Side-chain choices for a minibinder against a bacterial Fe/B12-binding domain

A tryptophan, the largest of the amino acids, sits in a loop beside a tyrosine at the binding site of this bacterial Fe/B12 periplasmic-binding domain-containing protein. The site also takes in other loops and a helical stretch rich in nonpolar side chains. Nothing here is measured in a lab: the structures are predicted, and each effect is judged by computation.

The target sequence is: MRLVSLLPSATEILVKLGLEKNLVGVSHECDYPKTVQSLPRLTSTRANSKLDSAGIHNSVLEVMKNAVSVYDLDVELLKTLKPDFIVTQDLCDVCAVSFSQVEEACRELLDCKIISLRPKRLGDIWNDVRQTAETLGVKQSGHKFQQEVDERVQAVRDRLAVAGKTKPNIITIEWIDPIYIGGMWLPEMIDIVGGKVCIAESGQPAPIVSREDLAKIDPDVVVVKPCGYKLDQTLKELDLLKKQIPAWSNSPRVYLVDGNSYFNRPGPRILDSLEILAYCTHPNLFPEFGEQYKEGIISLRPGLQLPSN

The starting binder, 75 residues with four helices, is: MTEEERRARRELRRRLRRNFKSPQYLHALRQIVADLEAQVPEMPLVRELVEMDTEELRRFMFRLQGLDPDQPDDD

In silico complex, binder last:
Amino acid sequence: MRLVSLLPSATEILVKLGLEKNLVGVSHECDYPKTVQSLPRLTSTRANSKLDSAGIHNSVLEVMKNAVSVYDLDVELLKTLKPDFIVTQDLCDVCAVSFSQVEEACRELLDCKIISLRPKRLGDIWNDVRQTAETLGVKQSGHKFQQEVDERVQAVRDRLAVAGKTKPNIITIEWIDPIYIGGMWLPEMIDIVGGKVCIAESGQPAPIVSREDLAKIDPDVVVVKPCGYKLDQTLKELDLLKKQIPAWSNSPRVYLVDGNSYFNRPGPRILDSLEILAYCTHPNLFPEFGEQYKEGIISLRPGLQLPSN
Amino acid sequence: MTEEERRARRELRRRLRRNFKSPQYLHALRQIVADLEAQVPEMPLVRELVEMDTEELRRFMFRLQGLDPDQPDDD
């Protein structure tokens, strides 16, 4: 069985289901586990690697004009790989490859089928894994994953039940300019870790919020995890973050978290993101998660200062 | 302007509006601008693009497509 994955969450799902050896191609953004990075890449950015020096201004304008769609699909490579299944999103979203291009290529392949993912809520992520497992004939692996979900979620709830009543006000920042507050599955994750949602509704897109509106909120915890950003990229934007968020008088705890690996990718590592959020929310209750995920977390000092060590 | 051209412009407007509501798109668009800066850092248009905030960039992208950035969308 030959599988193609056109998004990072789909790759992580397929690997979690024990189907890594069945992957024959991935998107250029697929980076986890590291072993998938050696596979053929079916997508690329539309960034022009060569500008015409004789018409440089018009060449730049053409790059920007084409940036309505930021990725290309290698249709000929896709056909050459002869996949039995392509796992992708059903509405080739703002940054994704056109779903119609995938459908057209799939129709030219004998017995090729498309698995389309579109999660909005936490339960949709679990359902996507289960339905993918059923479609690919690995239903037992899907059941095993659901057991892991139930156990890891319950372990967090059980520890909170012993510890007491405090529910910190939590803000998650999904983008810095403008400020986006984490939506979709983030409100449900905040509830599970014993926090209080300040902004955003479960199942709804991340809302844009002004600095002035943020100033009306007294958060206890702020988690900064810009979509697609590794920690070093977020660190380069600390001055911008200072301009974009208010100087809250109550000095909330502020964490930078790897937004490439965690929170924003609706795959199996949402469970890791839940544990990271549990640590950020209640560090004294979940110190082992702080240690486990330490490479993906920076705890800032007051005034958005880097830690001394 | 034909009805097909009107439909194409409405679809493009909707797509750009959706794009600029997506952190994923904003991230990819900033990478494209960064790639341009790496190739031609002294070019005046590129220097302008690098310094645009997201609203300025949105307006630039709409105008580049021949669309009014202030026109309301029916959806």
């Amino acid at each position: 069985m030959r599988l193609v994955s056109l998004l990072p969450s789909a790759t992580e799902i397929l690997v979690k289901l024990g189907l890594e050896k069945n992957l024959v191609g991935v998107s250029h953004e697929c980076d986890y586990p590291k072993t998938v990075q050696s596979l053929p890449r079916l997508t690329s950015t539309r960034a022009n690697s060569k500008l015409d020096s004789a018409g440089i201004h018009n060449s730049v304008l053409e790059v920007m004009k084409n940036a309505v769609s930021v990725y290309d699909l290698d249709v000929e490579l896709l056909k050459t790989l002869k996949p039995d299944f392509i796992v992708t999103q059903d509405l080739c979203d703002v940054c994704a490859v056109s779903f119609s291009q995938v459908e057209e290529a799939c129709r030219e392949l004998l017995d090729c089928k498309i698995i389309s993912l579109r999660p909005k809520r936490l339960g949709d992520i679990w359902n996507d894994v289960r339905q993918t497992a059923e479609t690919l004939g690995v239903k037992q692996s899907g059941h095993k994953f659901q057991q892991e979900v139930d156990e890891r979620v319950q372990a967090v709830r059980d520890r909170l039940a012993v510890a007491g009543k405090t529910k910190p006000n939590i803000i998650t920042i999904e983008w810095i300019d403008p400020i986006y507050i984490g939506g979709m599955w983030l409100p449900e994750m905040i509830d599970i870790v014993g926090g209080k949602v300040c902004i955003a509704e479960s199942g709804q897109p991340a809302p844009i919020v002004s600095r002035e509106d943020l100033a009306k909120i007294d958060p206890d915890v702020v988690v900064v995890k810009p979509c697609g950003y590794k920690l070093d990229q977020t660190l380069k934007e600390l001055d911008l973050l200072k301009k974009q968020i208010p100087a809250w008088s109550n000095s909330p705890r502020v964490y930078l978290v790897d937004g490439n690996s965690y929170f924003n990718r609706p795959g199996p590592r949402i469970l890791d993101s839940l544990e990271i959020l549990a640590y950020c929310t209640h560090p004294n209750l979940f110190p082992e998660f702080g240690e486990q995920y330490k490479e993906g977390i920076i705890s800032l000092r007051p005034g958005l200062q880097l830690p001394s060590n | 302007m034909t009805e097909e051209e009107r439909r194409a412009r409405r679809e493009l407007r909707r797509r750009l509006r959706r794009n600029f509501k997506s952190p994923q798109y904003l991230h990819a668009l900033r990478q494209i601008v960064a790639d341009l800066e790496a190739q031609v850092p002294e070019m005046p248009l590129v220097r302008e693009l690098v310094e645009m905030d997201t609203e300025e960039l949105r307006r630039f992208m709409f105008r580049l497509q021949g669309l009014d950035p202030d026109q309301p969308d029916d959806d």

Every replacement is made in the binder, on the best design so far, called the incumbent.

What happens when N19Y and L26T are made together? The design suffers a large predicted loss. In the incumbent, N19 hydrogen bonds to the backbone of target V68 and touches target V94, while L26 on helix 2 lies against the target's aromatic pair, W175 and Y180. The altered binder cannot be placed reliably, so its contacts are unknown, and neither replacement can be singled out.

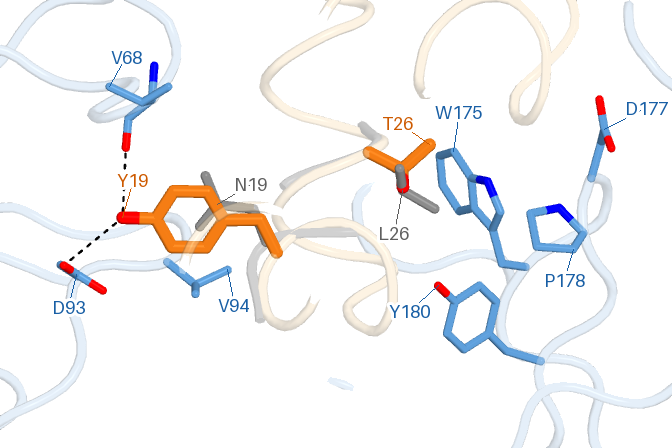
N19Y and L26T near target V68, V94, W175 and Y180, with old side chains gray, new ones orange and target residues blue. The close-ups each come from a single predicted structure, whose polar contacts are dashed; the text goes by what most predictions agree on, which may be fewer bonds.

How does L26F fare alongside H27I? It underperforms badly in silico. Binder H27 normally meets target W175, G228 and Y229, so both replacements alter what lies against the tryptophan. No dependable pose emerges to show which one matters.

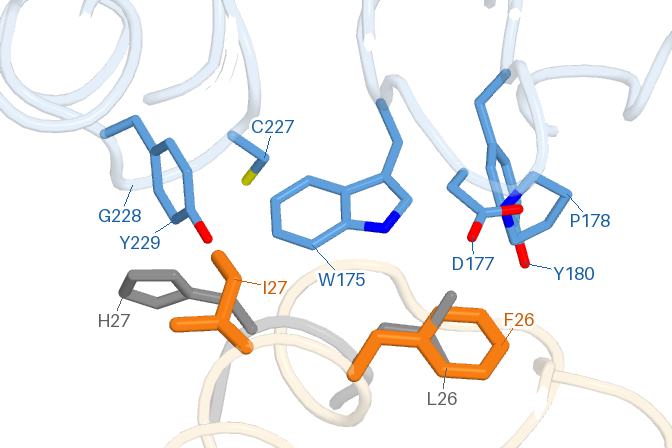
H27I and L26F with target W175, Y180, G228 and Y229.

What do F20D and F60N do? They bring a steep predicted loss and an uncertain pose. Binder F20 hydrogen bonds through its backbone to target Y180, and F60 on helix 4 rests on target M64. Trading two aromatic rings for small polar groups may weaken the interface, the binder's own fold, or both.

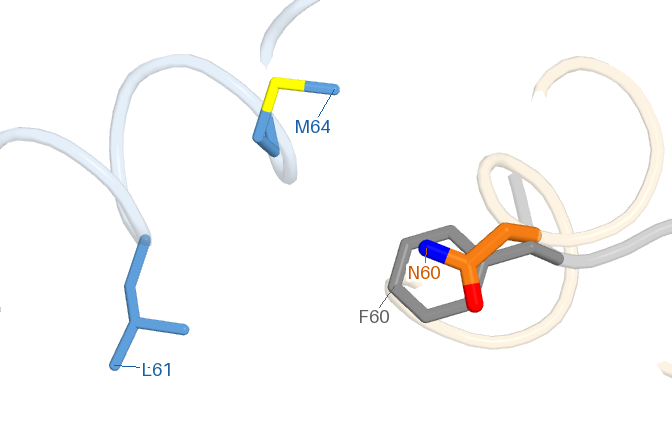
F60N beside target L61 and M64.

What about L26F alone? This design falls far behind in silico, with no convincing placement on the target. Phenylalanine is nonpolar like leucine but larger and flat, which suggests that the space against target W175 and Y180 selects for shape as well. This replacement could account for the earlier loss with H27I, leaving the effect of H27I unknown.

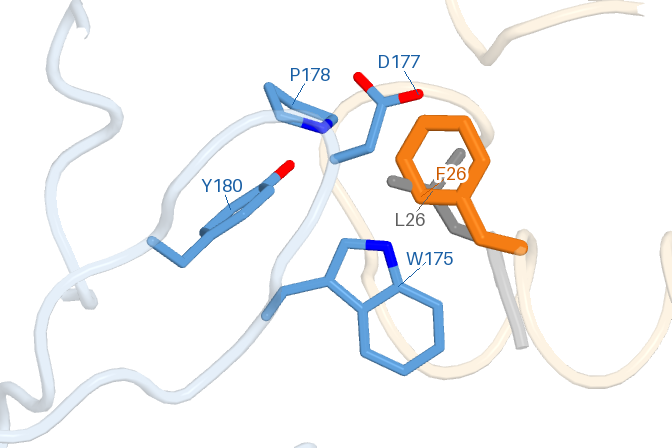
L26F with target W175, D177, P178 and Y180.

How do Q31T and D53S compare with the incumbent? The pair gives a predicted gain, and both are carried forward. Binder Q31 only grazes target Q233, and T31 instead grazes target A47. Binder position 53 stays at the fringe of target D177. Removing a negative charge near that aspartate may ease repulsion, but such faint contacts do not really explain the gain.

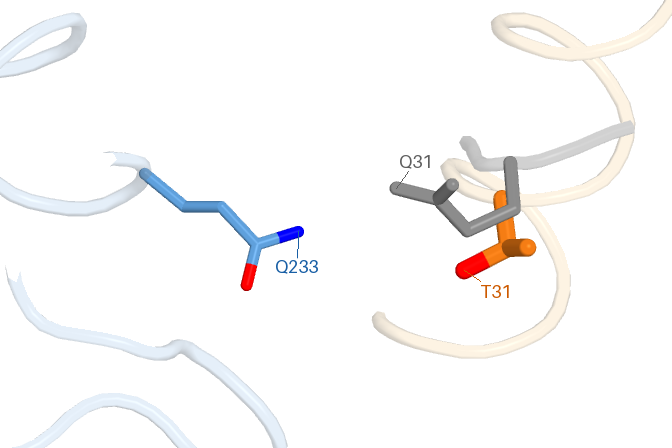
Q31T near target Q233.

What follows from L45I with Q65L? The prediction is essentially unchanged, and the incumbent stays. On helix 3, I45 keeps target H57 and V60 but loses target L61, which binder L64 now reaches. Binder L65 leans on target K65, giving up glutamine's hydrogen bond to that residue's backbone and its contact with target V68. Both positions seem tolerant, though opposing effects could cancel.

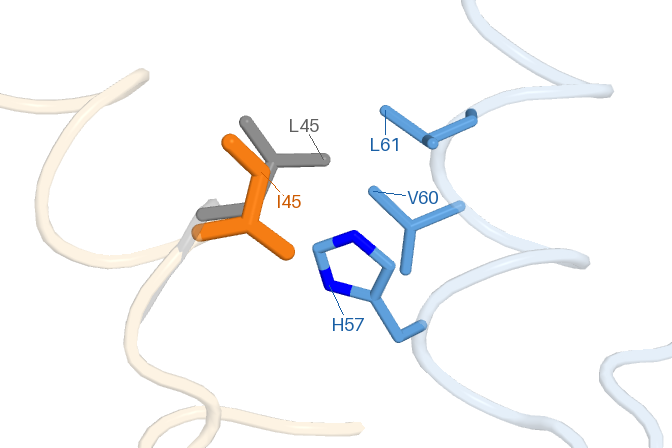
L45I against target H57, V60 and L61.

Where do L26G and L64F leave the design? It lands far below the incumbent in silico, without a trustworthy pose. Glycine removes the side chain that meets target W175 and Y180 and may loosen helix 2. Phenylalanine adds bulk where binder L64 touches target M64 and K65. Their contributions cannot be separated.

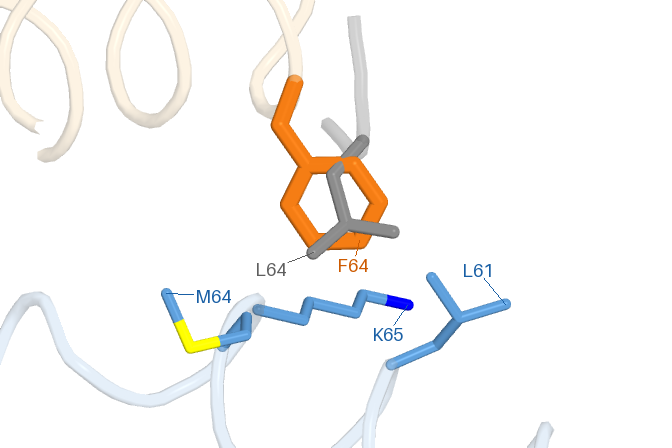
L64F beside target L61, M64 and K65.

What is the effect of Y25I plus Q65V? A large predicted loss results. Binder Y25 hydrogen bonds to the backbone of target A67 and contacts target V70 and V94, whereas I25 retains only V94. Binder V65 loses the backbone bond to target K65 and hardly reaches the target. Since the design with Q65L sheds that bond at no evident cost, the missing tyrosine is the likelier cause.

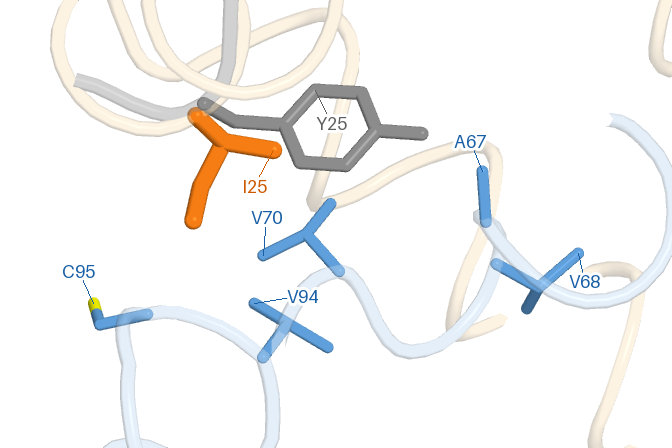
Y25I among target A67, V70 and V94.

How does L26D perform by itself? It underperforms by a wide margin in silico. Aspartate makes a hydrogen bond to target W175 but gives up leucine's packing against target W175 and Y180. Binder H27, A28 and T54 also lose interactions with target G228, Y71 and D177, respectively. A new hydrogen bond apparently cannot repay the loss of a well-fitted nonpolar group, especially when it brings a negative charge near target D177.

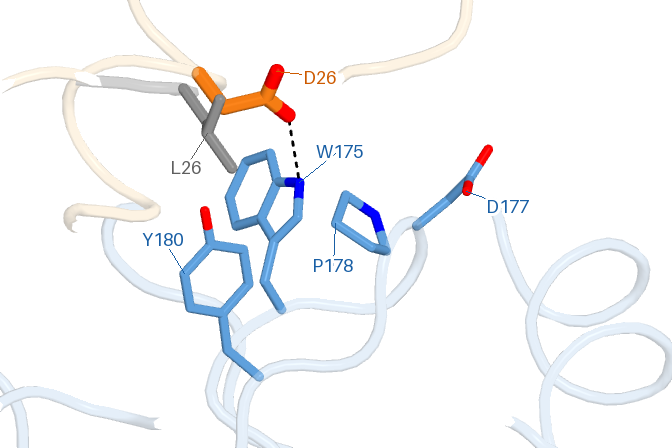
L26D with target W175, D177 and Y180.

What comes of K21P and T54D? The predicted loss is large, and the binder's position becomes unreliable. Binder K21 only skims target Y180, but proline could distort the end of helix 1. Binder T54 hydrogen bonds with target D177 and sits against target P178, so an aspartate there would face a like charge. Either could be responsible.

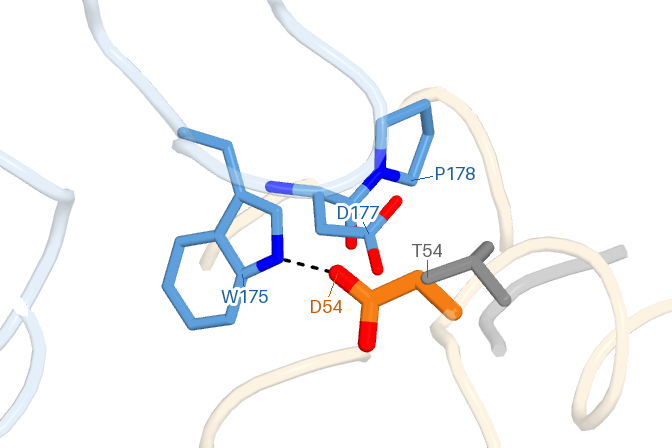
T54D near target W175, D177 and P178.

Does Q65H change the prediction? The design comes out about level in silico and is not kept. Like glutamine, histidine bonds to the backbone of target K65 and touches target V68, so it plausibly fills the same role. Its added packing against target K65 brings no clear benefit.

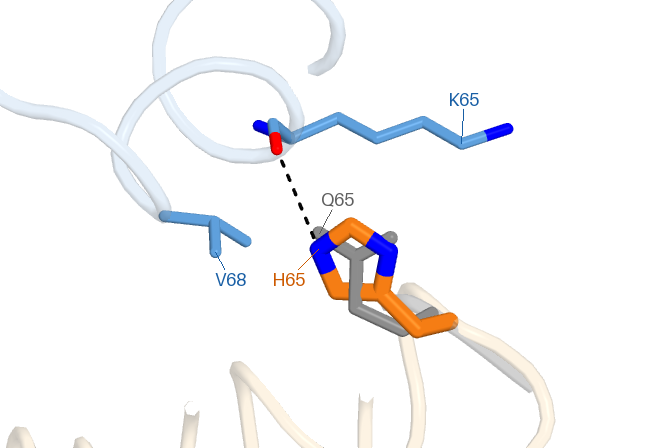
Q65H beside target K65 and V68.

What do Q24W and L45V yield together? This design outperforms the incumbent in silico and takes its place. Near the start of helix 2, Q24 contacts target C95 and C227, while W24 contacts target C227 and N264, and binder P23 now reaches C227 too. Binder V45 holds target H57 and V60 but releases target L61, much as I45 does. The broad tryptophan ring is therefore a plausible source of the gain, although no design isolates it.

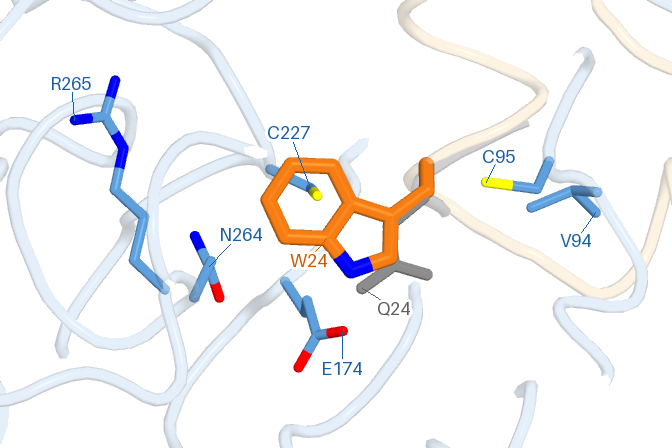
Q24W among target V94, C95, C227 and N264.

How does the binder respond to N19M with I32A? It takes a heavy predicted loss. Binder M19 touches target V68 and V94 but cannot make asparagine's hydrogen bond to the V68 backbone. Binder I32 spans target A47 and V70, while alanine only brushes A47. The lost bond and the emptied space may both contribute.

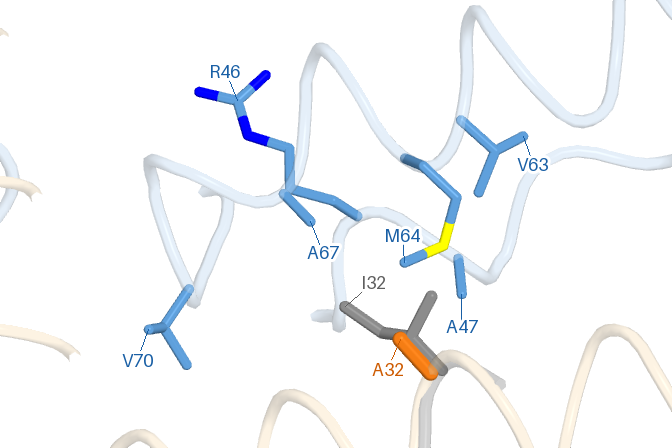
I32A with target A47, A67 and V70.

What does M43E do? It produces a predicted gain and joins the incumbent. In the loop between helices 2 and 3, glutamate keeps methionine's contacts with target I56 and H57 and adds a hydrogen bond to H57. The likely advantage is a polar interaction gained without sacrificing local packing. Elsewhere, binder W24 loses touch with target N264.

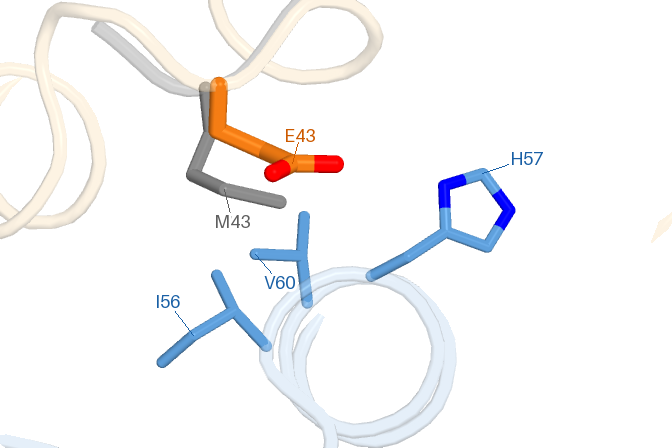
M43E beside target I56, H57 and V60.

And L64N? The computed result is roughly a tie, so leucine stays. Binder L64 lies across target L61, M64 and K65. Asparagine keeps only L61 but hydrogen bonds to its backbone, which may offset the reduced packing.

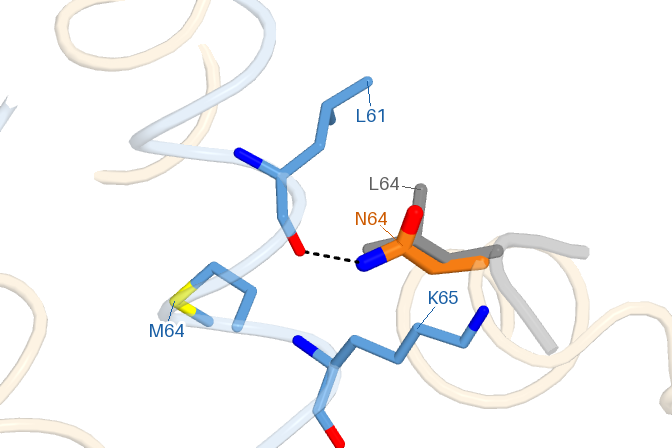
L64N with target L61, M64 and K65.

How do K21M and L49Y turn out? Together they underperform in silico. Binder position 21 keeps its hydrogen bond to target Y180, which uses the binder's backbone. On helix 3, Y49 adds target V60 to leucine's contact with target M64, but binder F60 loses target M64 and binder L64 loses target L61. The larger ring may displace its neighbors, though K21M cannot be excluded.

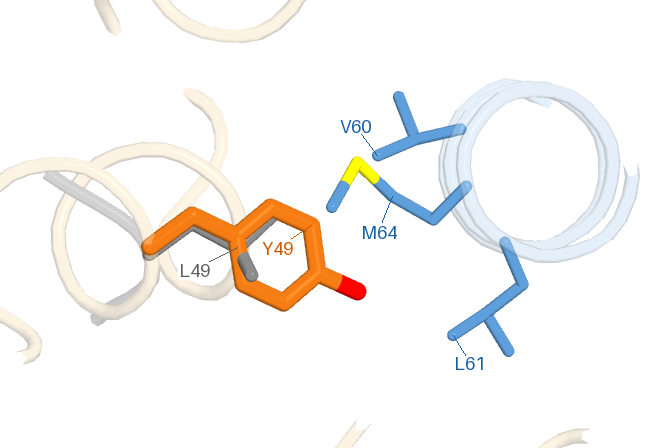
L49Y against target V60, L61 and M64.

What results from L16F and L36R? The outcome is a large predicted loss. Binder F16 still meets target V68, as leucine does. Binder L36 nestles among target L51, V60, V63 and M64, whereas arginine lies along target S59 and V60 and bonds to the backbone of target N58. Binder Q39 and V40 also lose target L51, and binder D35 loses target A47. A charge introduced into this nonpolar patch is the more probable cause.

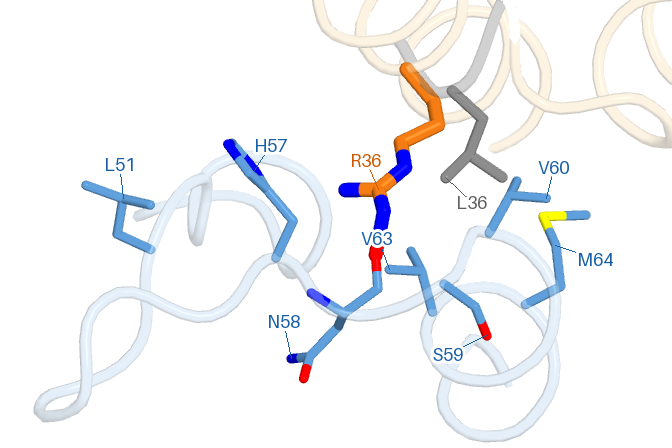
L36R with target L51, N58, S59, V60, V63 and M64.

The best design overall carries Q24W, Q31T, M43E, L45V and D53S, and it far outperforms the start in silico. Its sequence is: MTEEERRARRELRRRLRRNFKSPWYLHALRTIVADLEAQVPEEPVVRELVEMSTEELRRFMFRLQGLDPDQPDDD

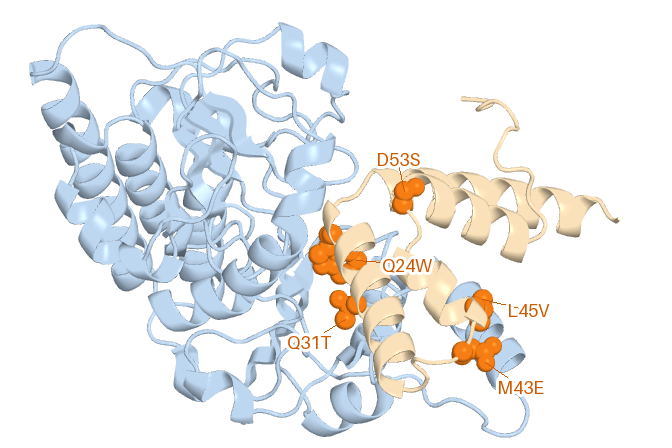
The final complex, with the target pale blue, the binder pale orange and side chains that differ from the start as orange spheres.

The predictions favor a binder whose helix 2 links the target's aromatic pair to its nonpolar helical stretch. The firmest preference is for leucine at binder position 26, against target W175 and Y180, since phenylalanine and aspartate each cause a large predicted loss alone. Paired replacements suggest keeping Y25 for its ring and its bond to the target A67 backbone, I32 for its bulk against target A47 and V70, and L36 for the patch around target V60 and M64. With the same caution, they support N19 and T54 as hydrogen-bonding partners for target V68 and D177.

Glutamate is favored at binder position 43, beside target H57. Tryptophan at binder position 24 accompanies a predicted gain, but its partners shift to target V70, Y71 and V94 in the final model, so its placement is less certain. Binder position 45 appears to accept several aliphatic side chains, and positions 64 and 65 tolerate some exchange between polar and nonpolar ones. The predictions generally disfavor designs that put charge into the nonpolar patches, shrink well-fitted side chains on helix 2, or crowd target M64 with extra aromatic rings.